The site on this DUF3139 domain-containing protein from Bacillus sp. M6-12 posed a mixed chemical problem. Its strands and loops placed greasy side chains right beside acidic ones, so a binder had to cover nonpolar surface without burying charges that had no partner.

The target sequence: MVTPYAVSYYLNHGNPYHQYMVNKYIPPYIEEQGYTKEDIEMAGYIEPKYLINRDYLHGHYEVVFKDELDITYFYGVEKWNHKVKQFCERDTLRPDGVIDITKGNTKHLEKDCINSMDNRD

The starting binder, a nanobody: QVQLVESGGGSVQAGGSLRLSCAASGVTSGIVATGWFRQAPGKQREFVAAISRTGVGKYYADSVKGRFTITRDNAKNTMYLQMDSLKPEDTAVYYCNALYRESLSRIENYWGQGTQVTVSS

Computed backbone of the complex, before any changes:
């Protein structure tokens, strides 16, 4: 049974288990790719309303690199083996406050990124 | 769902100041950015300012740069717009907007009901 405090936390921060797992596995992966804190403008946990790719935890890690301030990259953790993958979807934040979902190449896109819509029912 | 409630609108003389607030409630863990738009009678809704979830990205329409400041209090799920050096041209209904991540491939807009700002010469 969840408490009122757990519900409030979930509504404001997302699932605490997913948040723990994402924050545990994804930052080390980013370091393995050759990035340091000096390369990163912002990073943190985000939980979309839906995750359609059933192989991944419902909760992701967003990253904005200092050399690409208008692009947000997303990473996920596989449910069972805890491997980290970058998602191919990226946000482009426009100066007029609109977010476009980027489809082309950007500086930090990994060749083996995965599509969040893959492997759904 | 997310609910957005604006407050702080009113009437002020040119050169004066107002502070708008937008409180978010509901499932707020998916909000990626919030902002303000305004609509004067007979005109299209126009962008005013936006701030990312973490506060790192802040954007302003050219017409308000240097006069308006957007900030965010994450503990309260509340965004603020400090409006200084107000001009009659700033008269409009101001709408709070939240960009909500439905999935990695879809962002949805949520809107408040609006708050009237009137600037007298």
């Amino acid at each position: 049974m969840v408490t009122p405090y757990a519900v409030s936390y979930y509504l404001n921060h997302g699932n605490p288990y997913h948040q723990y797992m994402v924050n545990k596995y994804i930052p080390p992966y980013i370091e393995e790719q050759g990035y340091t804190k000096e390369d990163i403008e912002m990073a943190g946990y985000i939980e979309p309303k839906y995750l359609i790719n059933r192989d991944y935890l419902h909760g992701h890690y967003e990253v904005v690199f200092k050399d690409e301030l208008d692009i947000t990259y997303f990473y996920g953790v596989e449910k069972w083996n805890h491997k980290v993958k970058q998602f191919c979807e990226r946000d482009t934040l426009r100066p007029d406050g609109v977010i476009d979902i980027t489809k082309g190449n950007t500086k930090h896109l990994e060749k083996d990124c995965i599509n969040s819509m893959d492997n759904r029912d | 769902q997310v609910q957005l409630v604006e407050s702080g609108g009113g009437s002020v003389q040119a050169g004066g100041s107002l502070r708008l607030s937008c409180a978010a409630s509901g499932v707020t863990s998916g909000i990626v950015a919030t902002g303000w738009f305004r609509q004067a009678p007979g005109k299209q809704r126009e962008f005013v300012a936006a701030i990312s979830r973490t506060g790192v990205g802040k954007y302003y329409a050219d017409s308000v740069k240097g006069r308006f400041t957007i900030t965010r209090d994450n503990a309260k799920n509340t965004m603020y717009l400090q409006m200084d050096s107000l001009k009659p041209e700033d008269t409009a209904v101001y709408y709070c907007n939240a960009l909500y991540r439905e999935s990695l491939s879809r962002i949805e807009n949520y809107w408040g009901q609006g708050t009237q700002v009137t600037v007298s010469s």

Numbering runs sequentially along each chain, not by an antibody scheme. All structures and binding outcomes here were computed, and none was measured. Each mutant was built on, and compared with, the best design up to that point, called the baseline.

## Mutant 1: position 104

Changing leucine 104 to valine in CDR3 made predicted affinity fall sharply. The leucine had nestled among the target's His60, Phe74, Phe87, Glu89 and Ser116, whereas the mutant could not be placed reliably. Valine is shorter and branches next to the backbone, so it probably could not fill this largely aromatic pocket.

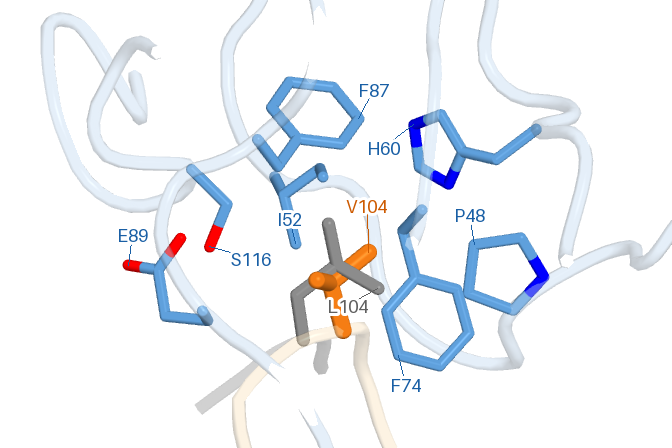
Leucine 104 to valine near the target's His60, Phe74 and Phe87, with the old side chain gray, the new one orange and target residues blue. Each close-up shows one of several predicted models, with close polar atoms joined by dashes; the text goes by what most predictions agree on, which may be fewer bonds.

## Mutant 2: positions 26, 29 and 99

With glycine 26 to methionine, serine 29 to glycine and leucine 99 to histidine, computed binding stayed about level. In CDR1, Met26 settled against the target's Leu11 and hydrogen-bonded to Asn12 through backbone, while Gly29 gave up serine's contacts with Leu11 and His13. In CDR3, His99 only grazed the target's Ile99, which leucine had leaned on. Gains and losses may have cancelled, and the baseline stood.

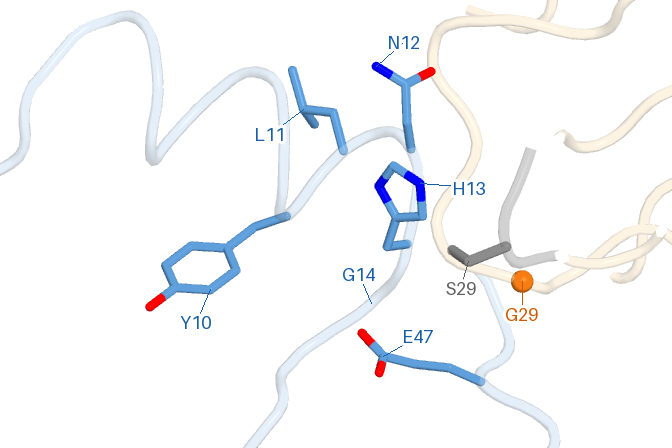
Serine 29 to glycine, with the target's Leu11, Asn12 and His13.

## Mutant 3: position 53

Arginine 53 to lysine, in CDR2, left predicted affinity essentially unchanged. The arginine had only brushed the target's Ile46 and Glu62, and lysine formed a salt bridge with Glu62. However, the binder's Asn77 lost its hydrogen bond to the target's Asn12, possibly offsetting the gain. The substitution was not kept.

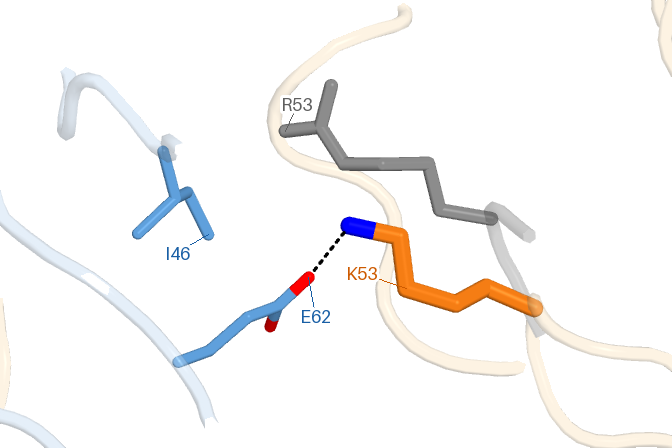
Arginine 53 to lysine beside the target's Ile46 and Glu62.

## Mutant 4: positions 29, 56 and 101

Computed binding went down steeply with serine 29 to arginine, valine 56 to phenylalanine and arginine 101 to asparagine. No dependable complex emerged. Arg101 in CDR3 had rested on the target's Pro48 and Phe74 and formed a salt bridge with Asp91, which a short, neutral asparagine could not reproduce. The bulkier residues at 29 and 56 could also have been responsible.

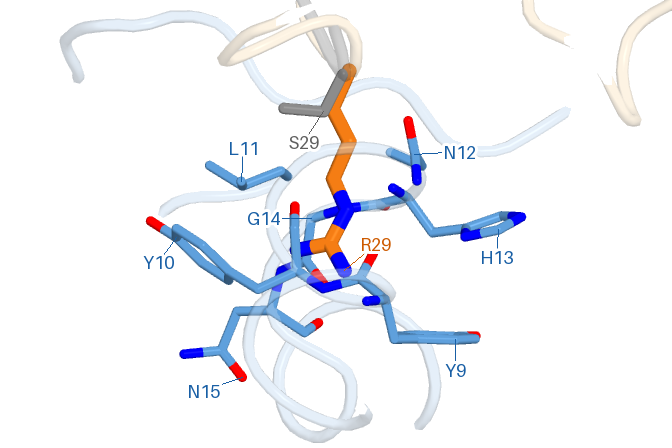
Serine 29 to arginine, overlaid on the baseline pose near the target's Leu11, Asn12 and His13.

## Mutant 5: positions 29, 104 and 107

Combining serine 29 to glycine, leucine 104 to tyrosine and isoleucine 107 to proline made the modelled interaction much weaker. The binder's placement became uncertain. Tyrosine may have been too large for the pocket that held leucine, and proline may have distorted CDR3 where isoleucine had met the target's Ile99 and Ile101. Neither explanation was tested separately.

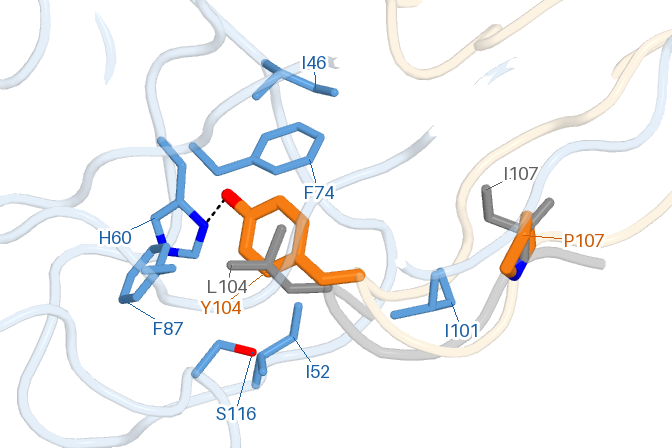
Leucine 104 to tyrosine and isoleucine 107 to proline, with the target's His60, Phe74, Phe87 and Ile101.

## Mutant 6: positions 30, 56 and 57

With glycine 30 to leucine, valine 56 to leucine and glycine 57 to valine, predicted affinity rose sharply. Gly30 in CDR1 had hardly reached the target, but leucine lay against its Ile46 and Pro48. In CDR2, Leu56 kept contact with the target's Glu41 and traded Met42 for Leu69, while Val57 met Leu69 and Asp70, where glycine had made no lasting contact.

Covering more nonpolar surface probably helped, although no single substitution could be credited. The gain came despite the binder's Thr28 losing its hydrogen bonds to the target's Leu11 and Asn12. This mutant became the baseline.

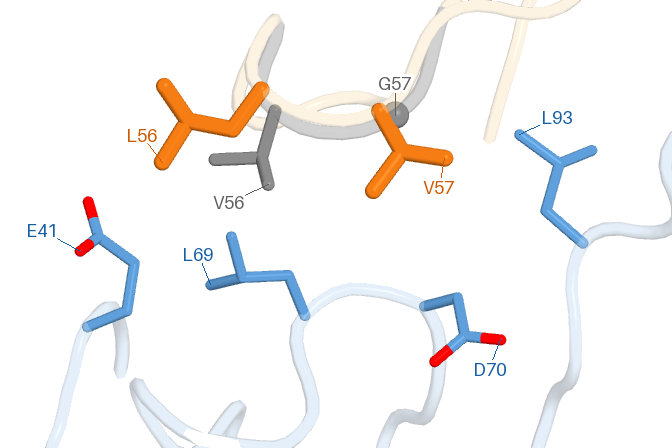
Valine 56 to leucine and glycine 57 to valine, with the binders superposed near the target's Glu41, Leu69 and Asp70.

## Mutant 7: positions 26, 52 and 101

Glycine 26 to leucine, serine 52 to threonine and arginine 101 to glycine together sent computed binding far down. The model gave no trustworthy arrangement of the two chains. The binder's Gly26 and Ser52 had made only glancing contact, so the likeliest cause was losing Arg101 and its hold on the target's Pro48, Phe74 and Asp91. Crowding at the other positions remained possible.

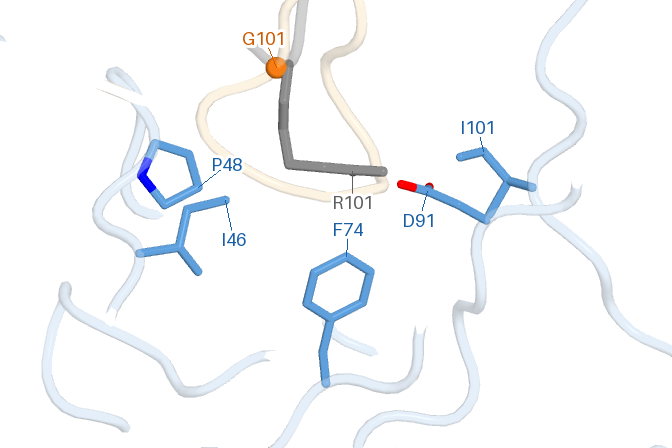
Arginine 101 to glycine, overlaid on the baseline pose near the target's Pro48, Phe74 and Asp91.

## Mutant 8: position 59

The modelled interaction got weaker when tyrosine 59 was changed to isoleucine. This CDR2 tyrosine had stretched along the target's Leu93, Arg94 and Pro95. Isoleucine still touched Leu93 and Pro95 but missed Arg94, suggesting that a greasy side chain was not enough without the reach.

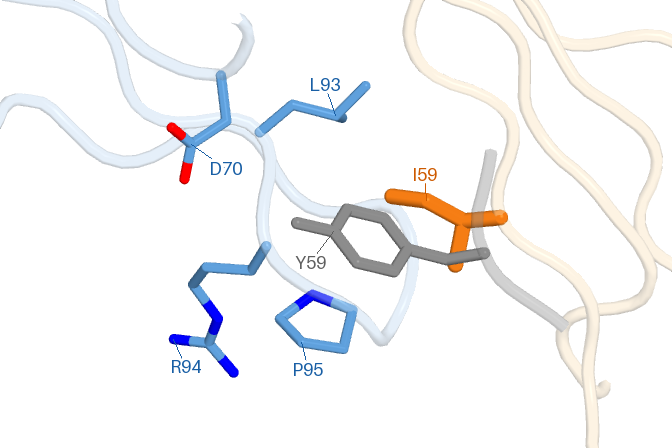
Tyrosine 59 to isoleucine alongside the target's Leu93, Arg94 and Pro95.

## Mutant 9: position 101

On its own, arginine 101 to valine caused a large fall in predicted affinity. The salt bridge to the target's Asp91 and the contacts with Pro48 and Phe74 vanished, and the binder adopted a different pose, with valine against the target's Ile101. Arginine probably anchored the loop by offering both a long hydrocarbon stem and a charged tip. Its loss could account for mutants 4 and 7 as well.

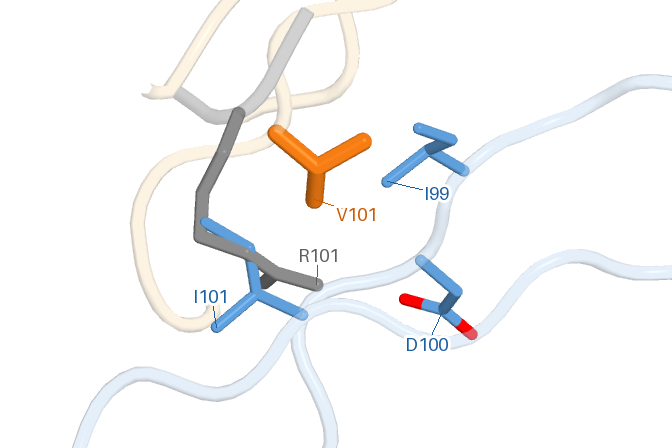
Arginine 101 to valine, with the binders superposed near the target's Ile99, Asp100 and Ile101.

## Mutant 10: position 53

Computed binding went down with arginine 53 to phenylalanine. In this baseline, the arginine formed a salt bridge with the target's Glu62. The ring could not replace it and found no stable contact of its own, and CDR1 also lost contacts with the target's Leu11 and Asn12. An aromatic group seemed a poor partner for this acidic spot.

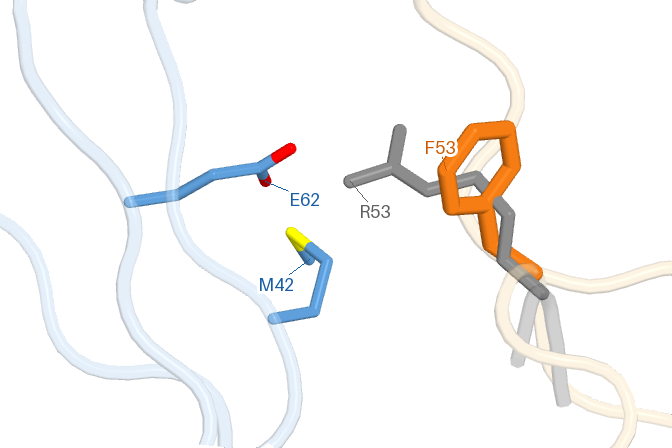
Arginine 53 to phenylalanine near the target's Met42 and Glu62.

## Mutant 11: position 102

Glutamate 102 to isoleucine made no appreciable difference to the modelled interaction. Both CDR3 residues formed backbone-to-backbone hydrogen bonds with the target's Lys49 and Tyr50, and both leaned on Tyr50. The position apparently worked mainly through its backbone, leaving the charge dispensable. The baseline kept glutamate.

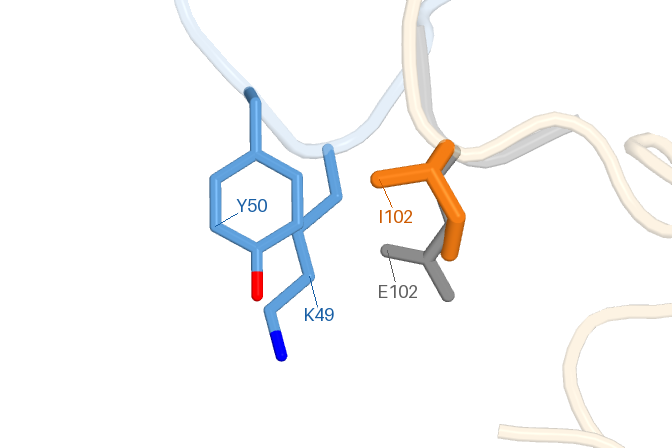
Glutamate 102 to isoleucine next to the target's Lys49 and Tyr50.

## Mutant 12: position 56

Predicted affinity held roughly steady after leucine 56 to alanine. Alanine still reached the target's Leu69, and the binder's Thr54 took up the lost contact with Glu41. Leucine's bulk therefore looked unnecessary, hinting that mutant 6 owed more to position 30, position 57 or both. Leucine stayed in the baseline.

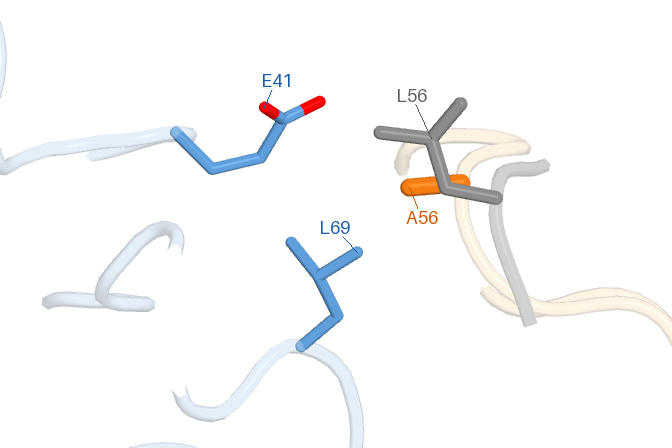
Leucine 56 to alanine, with the target's Glu41 and Leu69.

## Mutant 13: position 53

Arginine 53 to proline weakened the modelled interaction. Like phenylalanine, proline gave up the salt bridge to the target's Glu62 and made no persistent contact in return. Since no other contacts changed, the missing positive charge was the simplest explanation, though proline might also have strained CDR2.

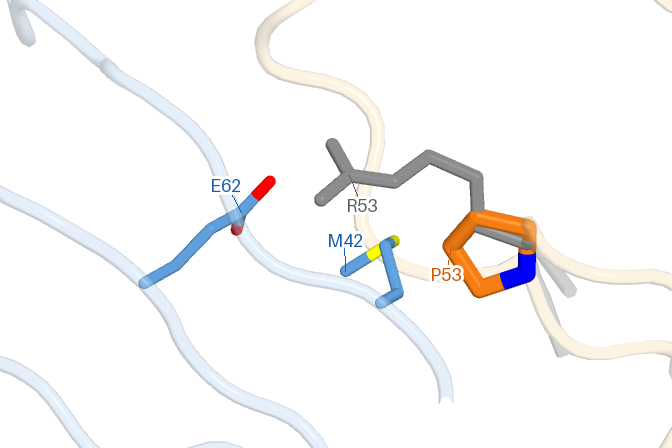
Arginine 53 to proline near the target's Met42 and Glu62.

## Mutant 14: position 59

With tyrosine 59 to arginine, computed binding remained about the same. Arginine spanned the target's Leu93, Arg94 and Pro95 as tyrosine had, supporting the idea that reach mattered. It added a salt bridge to Asp70 and a hydrogen bond to the Leu93 backbone, but the binder's Leu56 and Val57 came away from the target's Leu69. The exchange seemed even, and tyrosine was retained.

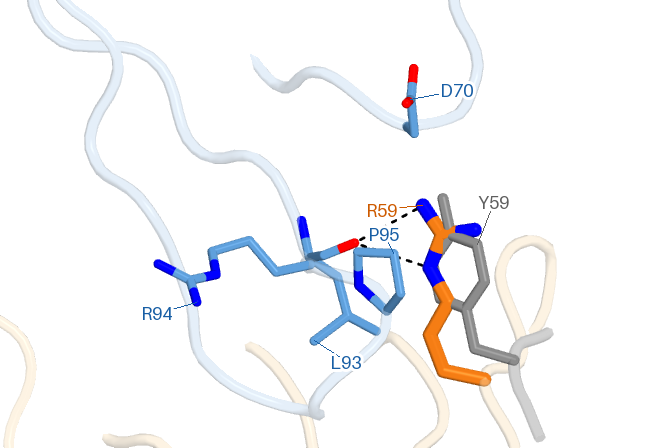
Tyrosine 59 to arginine, with the target's Asp70, Leu93, Arg94 and Pro95.

## Mutant 15: position 53

Arginine 53 to lysine, this time on the mutant 6 baseline, made predicted affinity rise. Lysine preserved the salt bridge to the target's Glu62 and also lay against Met42. Elsewhere, the binder's Leu30, Leu104 and Arg106 gained contacts with the target's Glu47, Glu89 and Tyr50, respectively, while CDR1 lost contacts with Leu11 and Asn12.

The same substitution had been neutral in mutant 3, where lysine did not engage Met42. Its benefit thus appeared to depend on the surrounding residues. This mutant became the baseline.

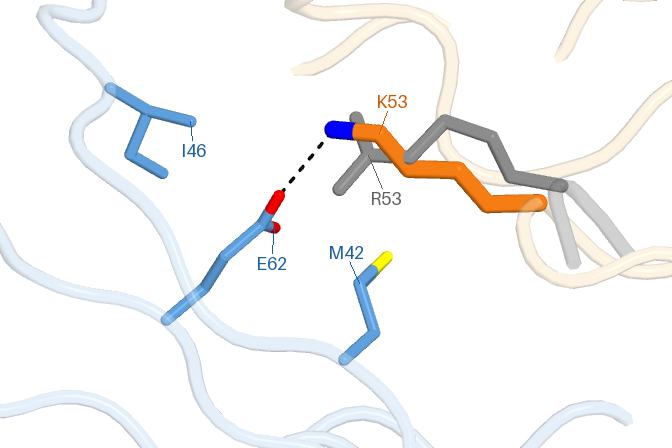
Arginine 53 to lysine among the target's Met42, Ile46 and Glu62.

## Mutant 16: position 107

Trimming isoleucine 107 to valine left the modelled interaction much as it was. Valine maintained the contact with the target's Ile99, so the extra carbon apparently contributed little. The baseline did not change.

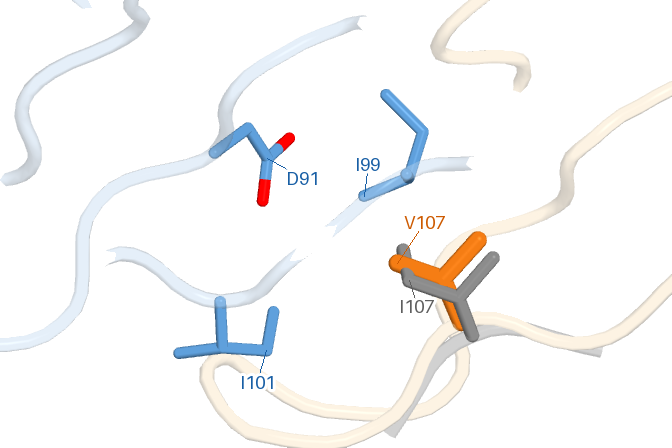
Isoleucine 107 to valine near the target's Asp91, Ile99 and Ile101.

## Mutant 17: positions 99, 102 and 107

Predicted affinity fell with leucine 99 to proline, glutamate 102 to isoleucine and isoleucine 107 to valine. Pro99 touched the target's Ile99 but no longer Val98, and Val107 slipped off Ile99. Ile102 kept its backbone hydrogen bonds, while the binder's Leu104 and Arg106 lost their contacts with the target's Glu89 and Tyr50.

The substitutions at 102 and 107 had each been neutral alone, the former on an earlier baseline. Proline reshaping CDR3 was therefore the leading suspect, although a combined effect could not be excluded.

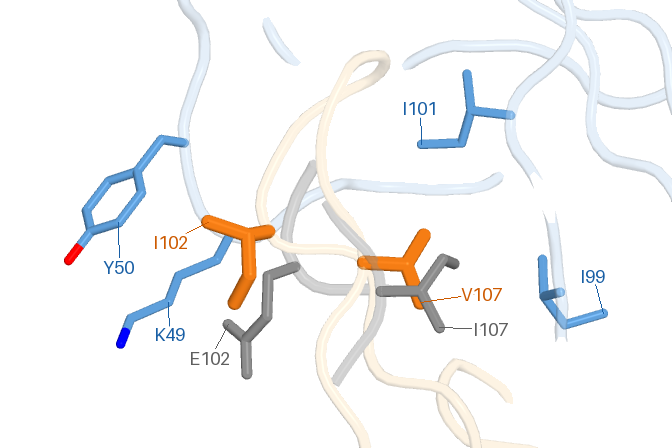
Glutamate 102 to isoleucine and isoleucine 107 to valine, with the target's Lys49, Tyr50, Ile99 and Ile101.

## What the predictions favor

The best design was mutant 15, carrying glycine 30 to leucine, arginine 53 to lysine, valine 56 to leucine and glycine 57 to valine. Its computed binding was far above the starting nanobody's, and its interface was modelled with confidence.

The final sequence: QVQLVESGGGSVQAGGSLRLSCAASGVTSLIVATGWFRQAPGKQREFVAAISKTGLVKYYADSVKGRFTITRDNAKNTMYLQMDSLKPEDTAVYYCNALYRESLSRIENYWGQGTQVTVSS

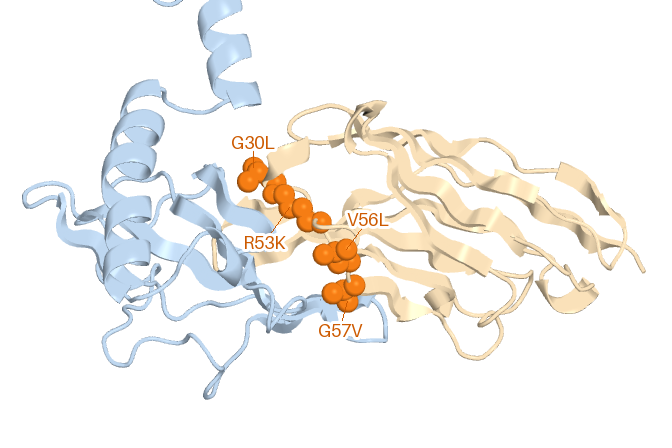
The final complex, with the target pale blue, the binder pale orange and the side chains that differ from the start as orange spheres.

In the predictions, CDR3 positions 101 and 104 carried the interface. The target favored arginine at 101, lying across its Pro48 and Phe74 to reach Asp91, and leucine at 104, filling the pocket around His60, Phe74 and Phe87.

Around those anchors, the models favored a positive charge at binder position 53 facing the target's Glu62, with lysine best in the final setting. Position 59 needed a long side chain, tyrosine or arginine, along the target's Leu93 to Pro95. Aliphatic residues at 30 and 57, covering the target's Ile46, Pro48 and Leu69, belonged to the largest predicted gain, though neither was tested alone. Positions 56, 102 and 107 were more forgiving, individually accepting alanine, isoleucine and valine, respectively.

The predictions argued against shortening 101 or 104, removing the charge at 53 and losing reach at 59. They also cautioned, less firmly because other substitutions came along, against tyrosine at 104 and proline at 99 or 107.